The surface covered by this binder has two parts: an extended, largely hydrophobic stretch near the target's N-terminus, and a neighboring face where nonpolar side chains lie among charged ones. The target is a bacterial protein annotated as containing a yeast cell wall synthesis Kre9/Knh1-like N-terminal domain, and the binder is a 94-residue minibinder. All structures and binding effects here are computational predictions, with no experiment behind them.

Target: MTIKKIALLIMLTLALQAGDSYIRIEFPNGGEVLQTGSQVRIQWRSLGANGNVAILLFKSGEQYAIIAESTPNSGAYEWKITAAMPDSGQYRLRICLLKDLRVNDFSDRDFAIKK

Starting binder: SIEDIDEEGREELKDFIRKAAKKVIKKGNERLEEEYGEDDDDAPPLELQITVDQYRDEDDEDRIVWDINLDVFIIDPETGDARILFAANVEFVN

Computed backbone of the complex, before any changes:
């Protein structure tokens, strides 16, 4: 593996808090069993988080899919779960403010997606 | 904090983070190459953000859990927004 012509900026932050700004996922937030092929309404609250957000699906600690690459921070997003989504109980949702990735939240616990 | 961890544990934590970072950088670079191809002259620089949080396990007061987020992204020059290429969340327990 070769990384070529890439300027890499590494920023290590220790327990940084985003002042008054936050995102808090309300649904799915852990323990749910969602169905493949269904549509669910992702919900969150935020404060001081101006600008667009990304909505990411994690599986077993790694980004598995991008639900929304960039969407307004409106507090809700209609998510159509693909029928091809693998059965698993180790999904998590993450929502990040794109102007400042330090403002983000993960679902509190794993949720399941099953056929 | 790093202050609550002995020297051996600190070295293990650093090694754990380094290995996780190498993996996410590799995956982020693969995604970038898919978009820009092998001609890297026009590709924006990869950026890596590592966010580390620690807490003591309520059930085992001797355990410190390190919650580590790694984001590999590029910056959209028109908007200033991040475009996340790959991300991971890992835990290290000391």
């Amino acid at each position: 593996m070769t990384i070529k012509k890439i300027a890499l900026l590494i920023m290590l932050t220790l327990a940084l808090q985003a002042g008054d700004s936050y995102i808090r996922i309300e649904f799915p937030n852990g323990g749910e069993v969602l169905q493949t092929g269904s549509q669910v309404r992702i919900q969150w609250r935020s404060l001081g988080a101006n600008g667009n957000v990304a909505i990411l699906l994690f599986k077993s600690g790694e980004q598995y899919a991008i639900i929304a690459e960039s969407t307004p921070n409106s507090g809700a997003y209609e998510w159509k779960i693909t029928a091809a989504m693998p059965d698993s109980g180790q999904y998590r949702l993450r929502i990040c403010l794109l102007k400042d990735l330090r403002v983000n939240d993960f679902s509190d616990r794993d949720f399941a997606i099953k056929k | 904090s790093i202050e609550d961890i002995d020297e051996e544990g600190r070295e293990e934590l650093k090694d754990f983070i380094r290995k996780a970072a190498k993996k996410v950088i590799k995956k982020g670079n693969e995604r970038l190459e898919e978009e820009y191809g092998e001609d890297d002259d026009d590709a924006p620089p990869l950026e890596l953000q590592i966010t580390v949080d620690q807490y003591r396990d309520e059930d085992d007061e001797d355990r410190i859990v390190w919650d580590i987020n790694l984001d590999v992204f590029i910056i959209d020059p028109e908007t200033g927004d991040a475009r996340i290429l790959f991300a991971a969340n890992v835990e290290f327990v000391n």

The binder's first strand pairs with the target backbone at Ala7, Leu9 and Met11. Its second reaches target Arg94 and Leu101, and its third crosses target Leu56, Phe58, Glu62, Gln63 and Leu98. A helix adds contacts with target Leu8 and Glu62. Every swap is in the binder, and each variant is compared with the working design, the best so far.

## Variant 1: E30K+V52I+A88I

Glu30, in the helix, has no steady partner. Val52 grazes target Thr13 and Leu14, and Ala88 grazes target Phe58, Gly61 and Glu62. When the swaps are evaluated for binding, the predicted call is neutral. Ile52 packs against target Leu12 and forms a backbone hydrogen bond with Thr13, but Lys30 and Ile88 add little. The starting design stays.

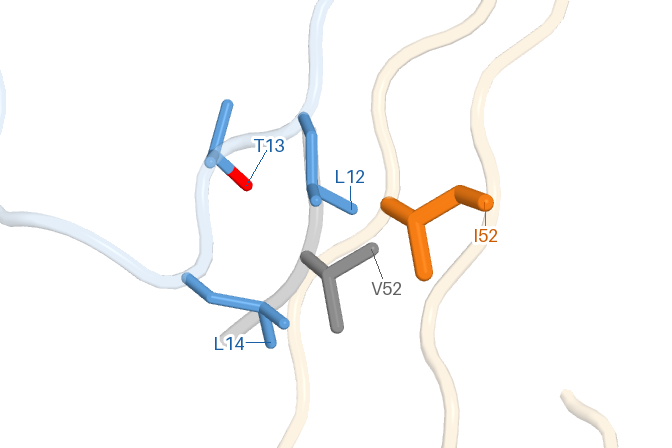
V52I beside target Leu12, Thr13 and Leu14, with the old side chain gray, the new one orange and target residues blue. Each close-up shows one of several predicted models, with close polar atoms joined by dashes; the text follows the consensus of the predictions, so the two can differ.

## Variant 2: D40E+Q49E+D81F

Loop residue Asp40 brushes target Lys4, Gln49 rests on target Met11, and Asp81 contacts target Leu98 while forming a salt bridge with Lys99. Checked in silico, this looks like a large downgrade. No reliable complex emerges. Losing the bridge or placing a charge beside methionine could be responsible, but the effects cannot be separated.

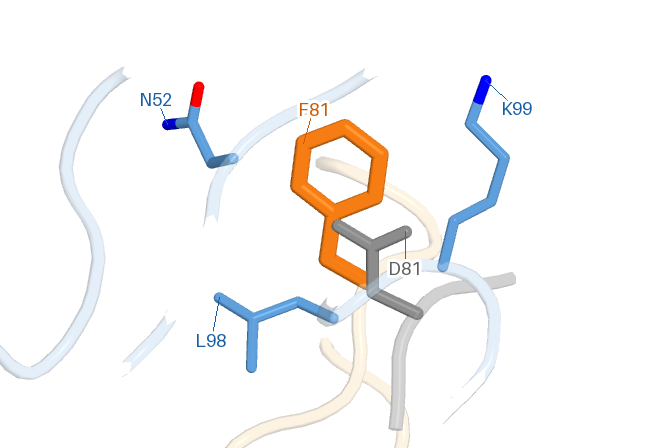
D81F with target Asn52, Leu98 and Lys99.

## Variant 3: E47Y+D81S+A82P

Glu47 lies against target Leu9, and Asp81 holds target Leu98 and Lys99. Ala82 touches target Leu101 and hydrogen-bonds to the Leu98 backbone. The combination appears strongly detrimental to predicted binding. Tyr47 keeps its contact, but Ser81 disengages and Pro82 loses the hydrogen bond. Proline has no amide hydrogen to donate, which may help explain the loosening of this strand.

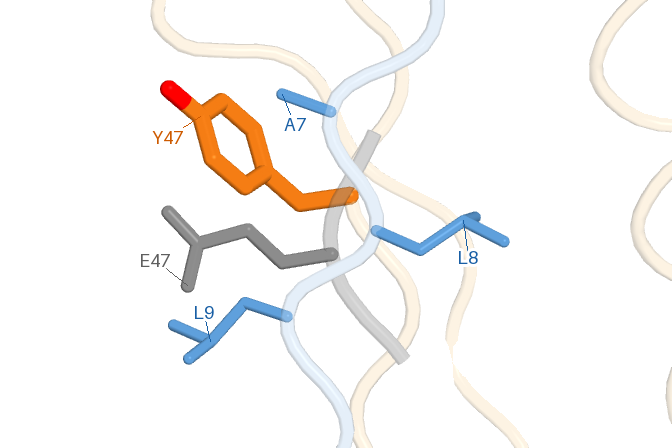
E47Y with target Ala7, Leu8 and Leu9.

## Variant 4: I2V+K26V+G80S

Ile2 and Gly80 only skim target Leu14 and Leu98, respectively, and Lys26 has no lasting contact. The computed call is neutral. Val2 and Val26 stay clear of the target and Ser80 remains marginal, suggesting that these positions contribute little.

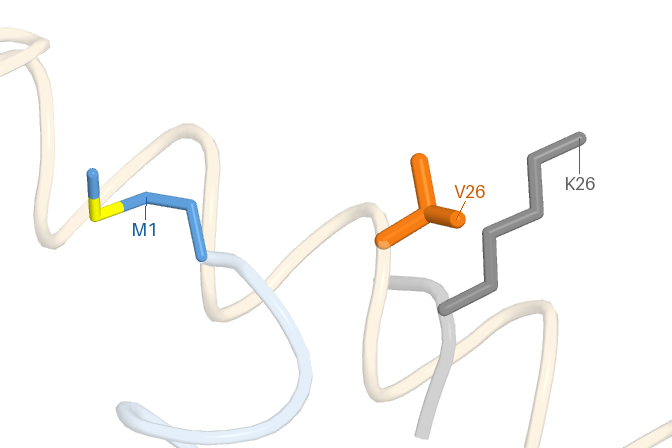
K26V with target Met1.

## Variant 5: N29K+E47I+F86H

Asn29, in the helix, grazes target Ile3 and Ile6. Glu47 lies on target Leu9, and Phe86 on target Glu62 and Gln63. In silico, this looks like an upgrade, and it becomes the working design.

Lys29 and nearby Leu32 now pack against target Ile6. Ile47 offers target Leu9 a nonpolar, strand-favoring neighbor, while His86 keeps the old packing and adds a hydrogen bond to target Glu62. Any of these could contribute. The gain comes even though Asp81 loses its bridge to target Lys99 in this model.

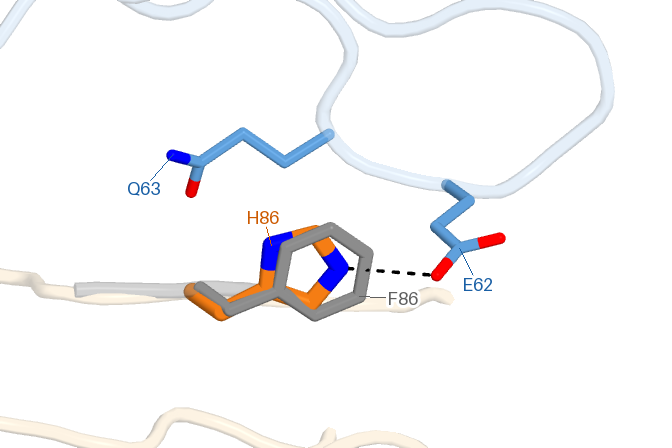
F86H with target Glu62 and Gln63.

## Variant 6: D40N+D81N+A87H

Asp40 brushes target Lys4, and Asp81 touches target Leu98. Ala87 sits against target Phe58, with its backbone hydrogen-bonded to Gln63. The swaps appear severely detrimental to predicted binding, leaving no dependable pose. Histidine may be too bulky where the strand runs so close to the target, although Asn81 is also a suspect.

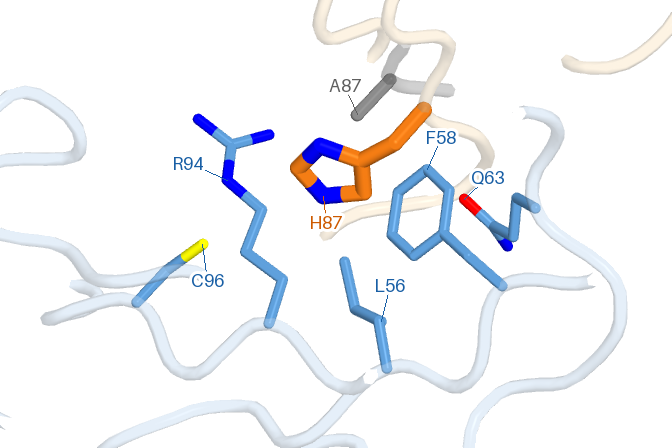
A87H with target Leu56, Phe58, Gln63, Arg94 and Cys96.

## Variant 7: A82R+R83K+A88D

Ala82 contacts target Leu98 and Leu101, Arg83 forms a salt bridge with target Glu69, and Ala88 barely reaches target Glu62. The predicted call is unfavorable. Arg82 hydrogen-bonds to the target backbone at Leu98 and Lys99, and Lys83 keeps the bridge. Asp88, however, presses against target Glu62, whose bridge to binder Lys27 disappears. Repulsion between the acids is a plausible cost.

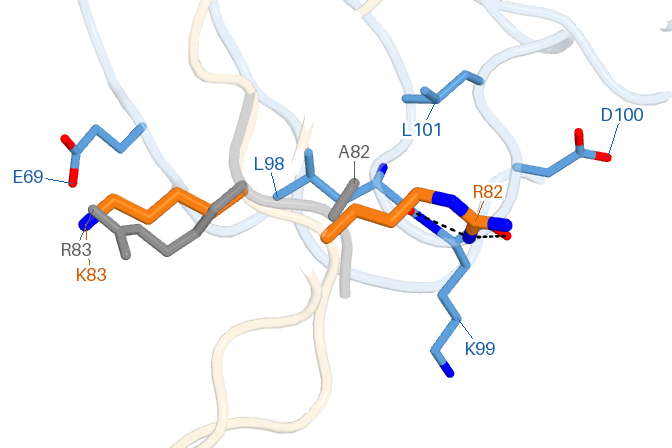
A82R+R83K with target Glu69, Leu98, Lys99 and Leu101.

## Variant 8: S1G+D40N+I84V

Ser1 is free, Asp40 skims target Lys4, and Ile84 nestles among target Leu56, Cys96 and Leu101. Checked in silico, this looks like a wash. Gly1 and Asn40 make no steady contact, and Val84 retains only target Leu101, so the patch seems to tolerate a smaller hydrophobic residue. D40N now looks an unlikely cause of variant 6's result.

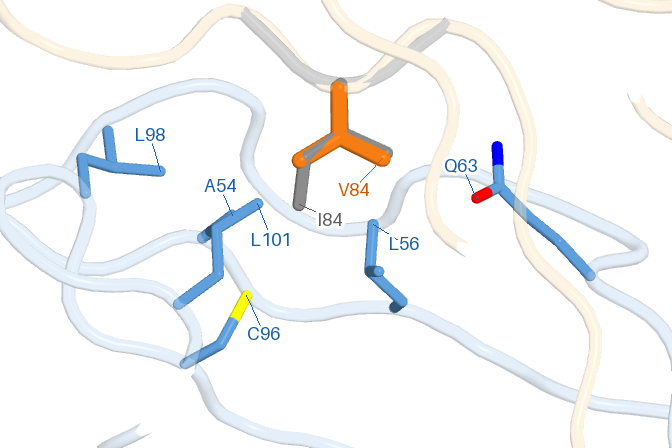
I84V with target Leu56, Cys96, Leu98 and Leu101.

## Variant 9: I25V+D39E+D71E

Ile25 packs against target Leu8, and Asp39 brushes target Lys4. Asp71, on the second strand, pairs with target Arg94 and touches Leu101. These conservative swaps appear detrimental to predicted binding. Val25 keeps its partner and Glu39 makes no contact. Glu71 preserves the bridge but loses target Leu101, hinting that length matters as well as charge, though the contacts leave the cause unsettled.

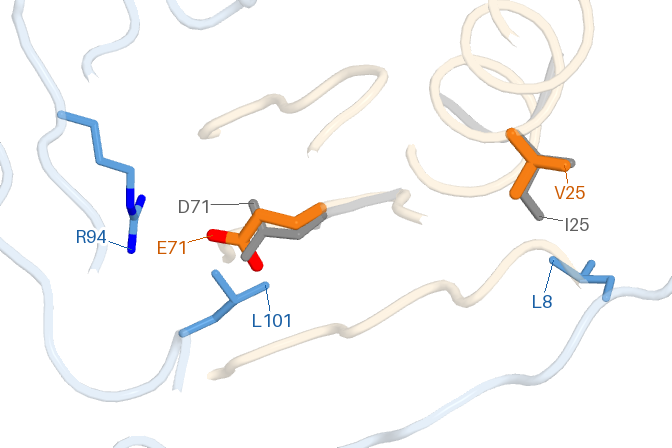
D71E+I25V with target Leu8, Arg94 and Leu101.

## Variant 10: E38D+L46I+H86V

Glu38 grazes target Lys4. Leu46 packs against target Ile6 and Leu8 and pairs with the backbone at Ala7 and Leu9, while His86 engages target Glu62 and Gln63. The computed call is neutral. Asp38 is unengaged, and Ile46 reproduces the leucine's contacts. Val86 gives up the hydrogen bond and most packing, perhaps offset by the return of Asp81's bridge to target Lys99.

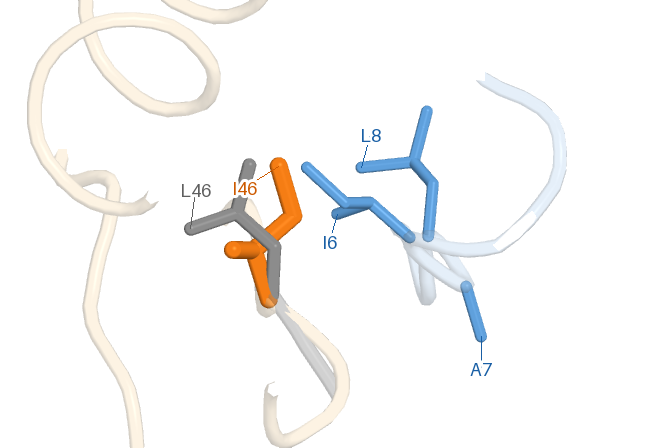
L46I with target Ile6, Ala7 and Leu8.

## Variant 11: D39K+L46N+A82V

Asp39 lies loosely by target Lys4, Leu46 grips target Ile6 and Leu8, and Ala82 meets target Leu98 and Leu101. In silico, this looks like a major downgrade, with no trustworthy pose. Polar asparagine probably suits the hydrophobic stretch poorly, whereas isoleucine was accepted. Branched Val82 may also crowd its site.

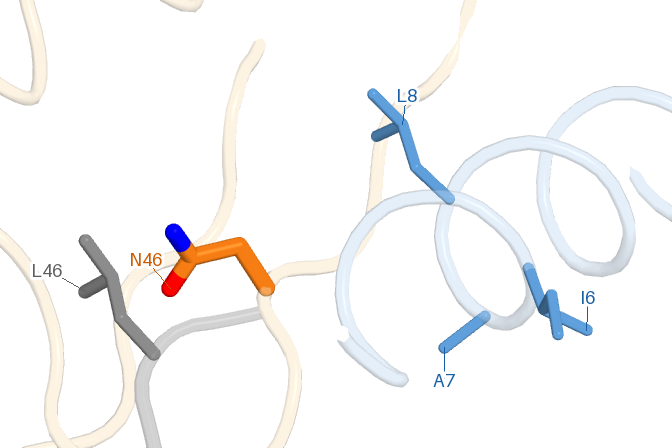
L46N with target Ile6, Ala7 and Leu8.

## Variant 12: K23Y+I25M+R31A

Along the helix, Lys23 forms a salt bridge with target Glu62, Ile25 touches target Leu8, and Arg31 skims target Ile66. The swaps appear inconsequential for predicted binding. Tyr23 packs against and hydrogen-bonds to target Glu62, Met25 keeps target Leu8, and Ala31 makes no contact. A neutral donor can apparently stand in for the lysine.

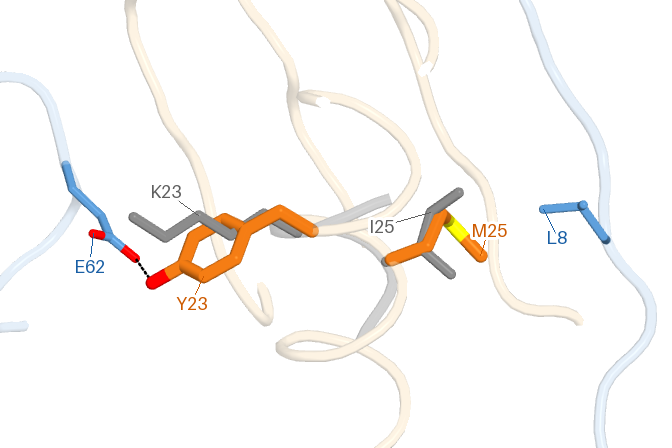
K23Y+I25M with target Leu8 and Glu62.

## Variant 13: E35K+R83I+A88I

Glu35, in the helix, has no steady partner. Arg83 pairs with target Glu69, and Ala88 grazes target Phe58, Gly61 and Glu62. The predicted call is favorable, making this the working design.

Lys35 takes over the salt bridge to target Glu69, while Ile83 packs against that same residue. Ile88 reaches target Glu62, and Ala82 and Ile84 gain packing on target Leu98. The likely benefit is that the helix supplies the charge while the strand gains residues suited to a sheet. A88I was also in the neutral variant 1, so it may not suffice alone.

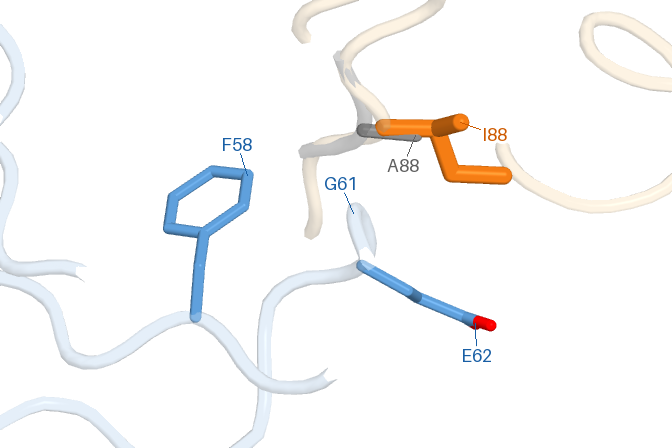
A88I with target Phe58, Gly61 and Glu62.

## Variant 14: R10E+E58P+N69D

Arg10 and Glu58 have no lasting target contact, while the binder's Asn69 rests against target Arg94. Checked in silico, this looks like a wash. Glu10 and Pro58 remain unengaged, and Asp69 forms a salt bridge with the arginine. Since Asp71 already pairs with it, a second acid may add little.

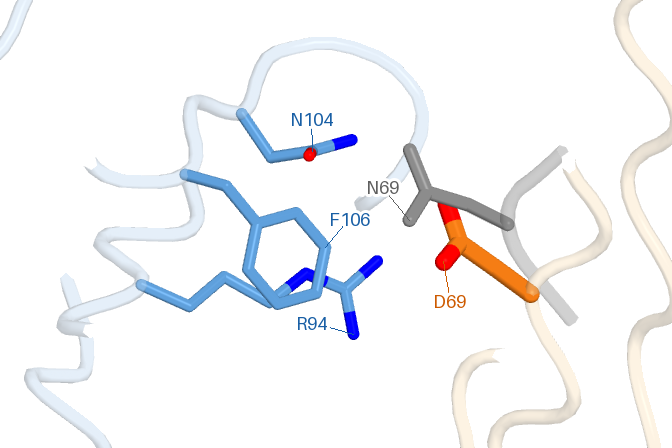
N69D with target Arg94, Asn104 and Phe106.

## Variant 15: V52I+N69D+E78D

Val52 pairs with the target backbone at Thr13 and Ala15, Asn69 touches target Arg94, and Glu78 is free. The set appears inconsequential for predicted binding. Ile52 adds packing on target Leu12, Asp69 forms its bridge, and Asp78 stays free. Backbone pairing may already do most of the work at position 52.

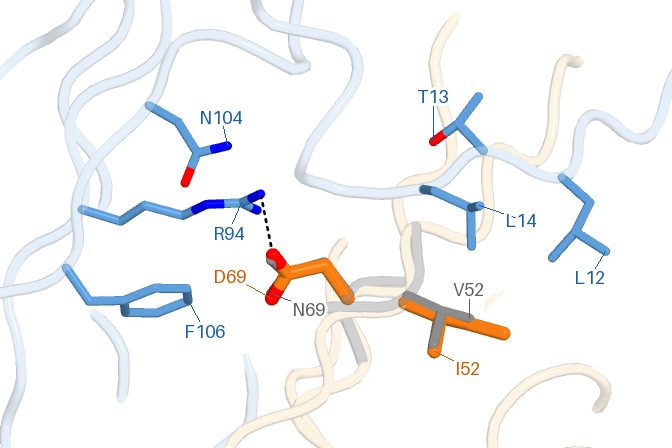
V52I+N69D with target Leu12, Thr13, Leu14 and Arg94.

## Variant 16: I47L+D81P+A87L

Ile47 packs against target Leu9, Asp81 contacts target Leu98 and Lys99, and Ala87 fits against target Phe58 and Gln63. The computed call is strongly unfavorable. The binder shifts: Leu47 leaves its partner, Pro81 cannot form the salt bridge, and Leu87 loses target Phe58 and the backbone pairing with Gln63. Extra bulk at 87 and a rigid proline could both displace the strand.

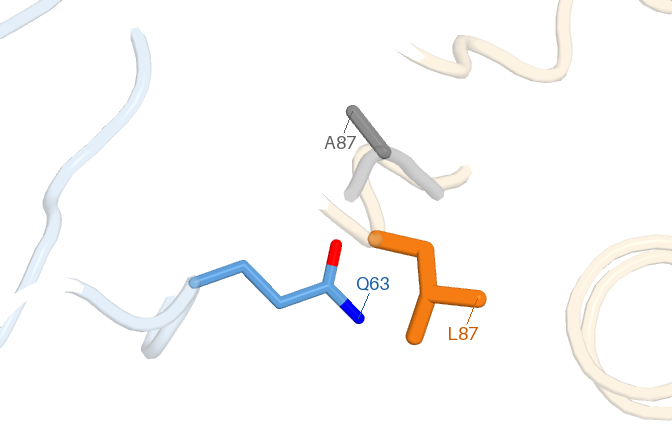
A87L with target Gln63, the old binder overlaid on the new pose.

## Variant 17: I47L+A87I+I88M

Ile47 touches target Leu9, Ala87 meets target Phe58 and Gln63, and Ile88 lies on target Glu62. In silico, this looks like a large downgrade. Those contacts survive and Ile87 adds target Leu56, but packing on target Thr13 and Glu69 is lost elsewhere. The local contacts do not explain the drop. Crowding at 87 would fit all three larger residues tried there, though I47L also recurs.

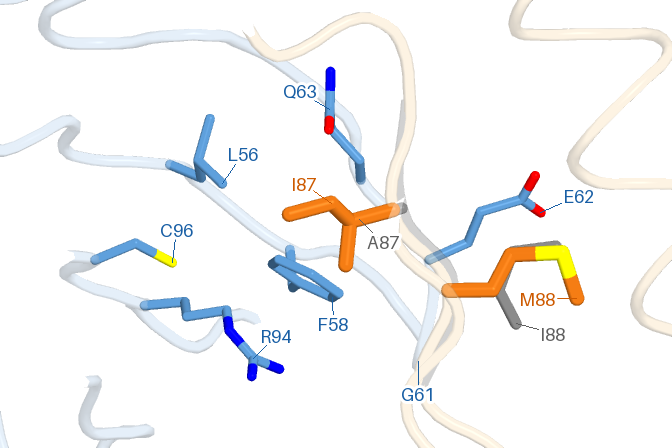
A87I+I88M with target Leu56, Phe58, Glu62 and Gln63.

## Variant 18: D39G+V52I+N69D

Asp39 now has no steady contact, Val52 pairs with target Thr13 and Ala15, and Asn69 touches target Arg94. The swaps appear inconsequential for predicted binding. Gly39 brushes target Lys4, Ile52 again reaches target Leu12, and Asp69 again forms its bridge. These added contacts seem to supply nothing the interface lacks.

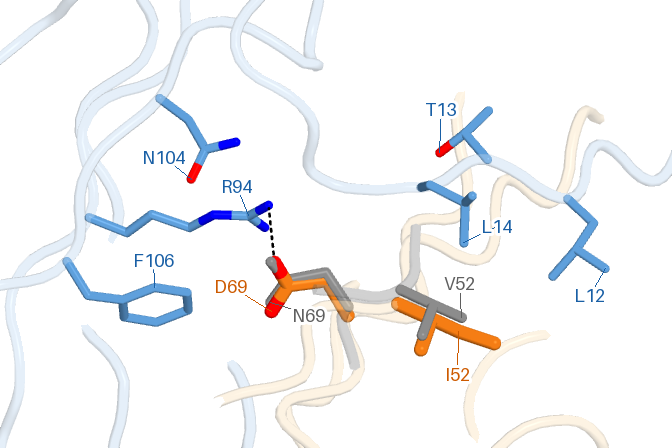
V52I+N69D with target Leu12, Thr13, Leu14 and Arg94.

## What the target wants

The best design is variant 13, carrying N29K+E35K+E47I+R83I+F86H+A88I. It is predicted to bind far better than the start, with a confidently modelled interface.

Final binder: SIEDIDEEGREELKDFIRKAAKKVIKKGKERLEEKYGEDDDDAPPLILQITVDQYRDEDDEDRIVWDINLDVFIIDPETGDAIILHAINVEFVN

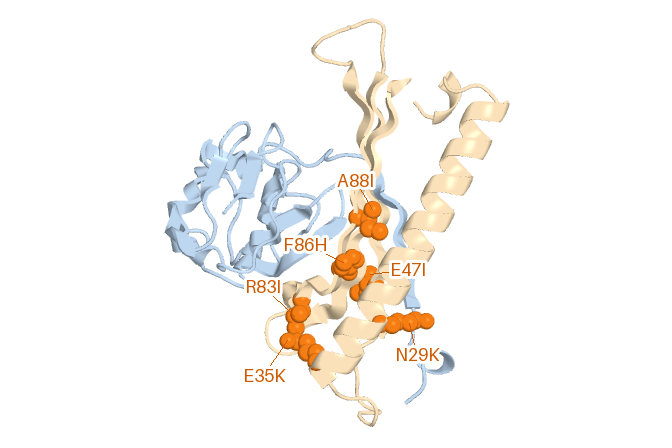
The final complex, with the target pale blue, the binder pale orange and side chains that differ from the start as orange spheres.

The predictions favor two anchoring strands, although no swap was tested alone. Binder residues 46 to 52 pair with the target backbone from Ala7 to Ala15, with leucine or isoleucine at 46 and isoleucine at 47. Residues 81 to 89 cover the neighboring face, with aspartate at 81, small alanines at 82 and 87, and isoleucine or valine at 84. The best design also has isoleucines at 83 and 88 and histidine at 86, though valine is tolerated there.

Around these strands, the models favor binder Lys35 opposite target Glu69, Asp71 opposite target Arg94, a hydrogen-bond donor at 23 for target Glu62, and helix packing on target Ile6 and Leu8. Extra contacts at 52 and 69 bring no computed gain. The changes to avoid, each seen only in variants predicted to bind worse, are replacing Asp81, enlarging Ala82 or Ala87, and placing a polar residue at 46, leucine or tyrosine at 47, or an acid at 88.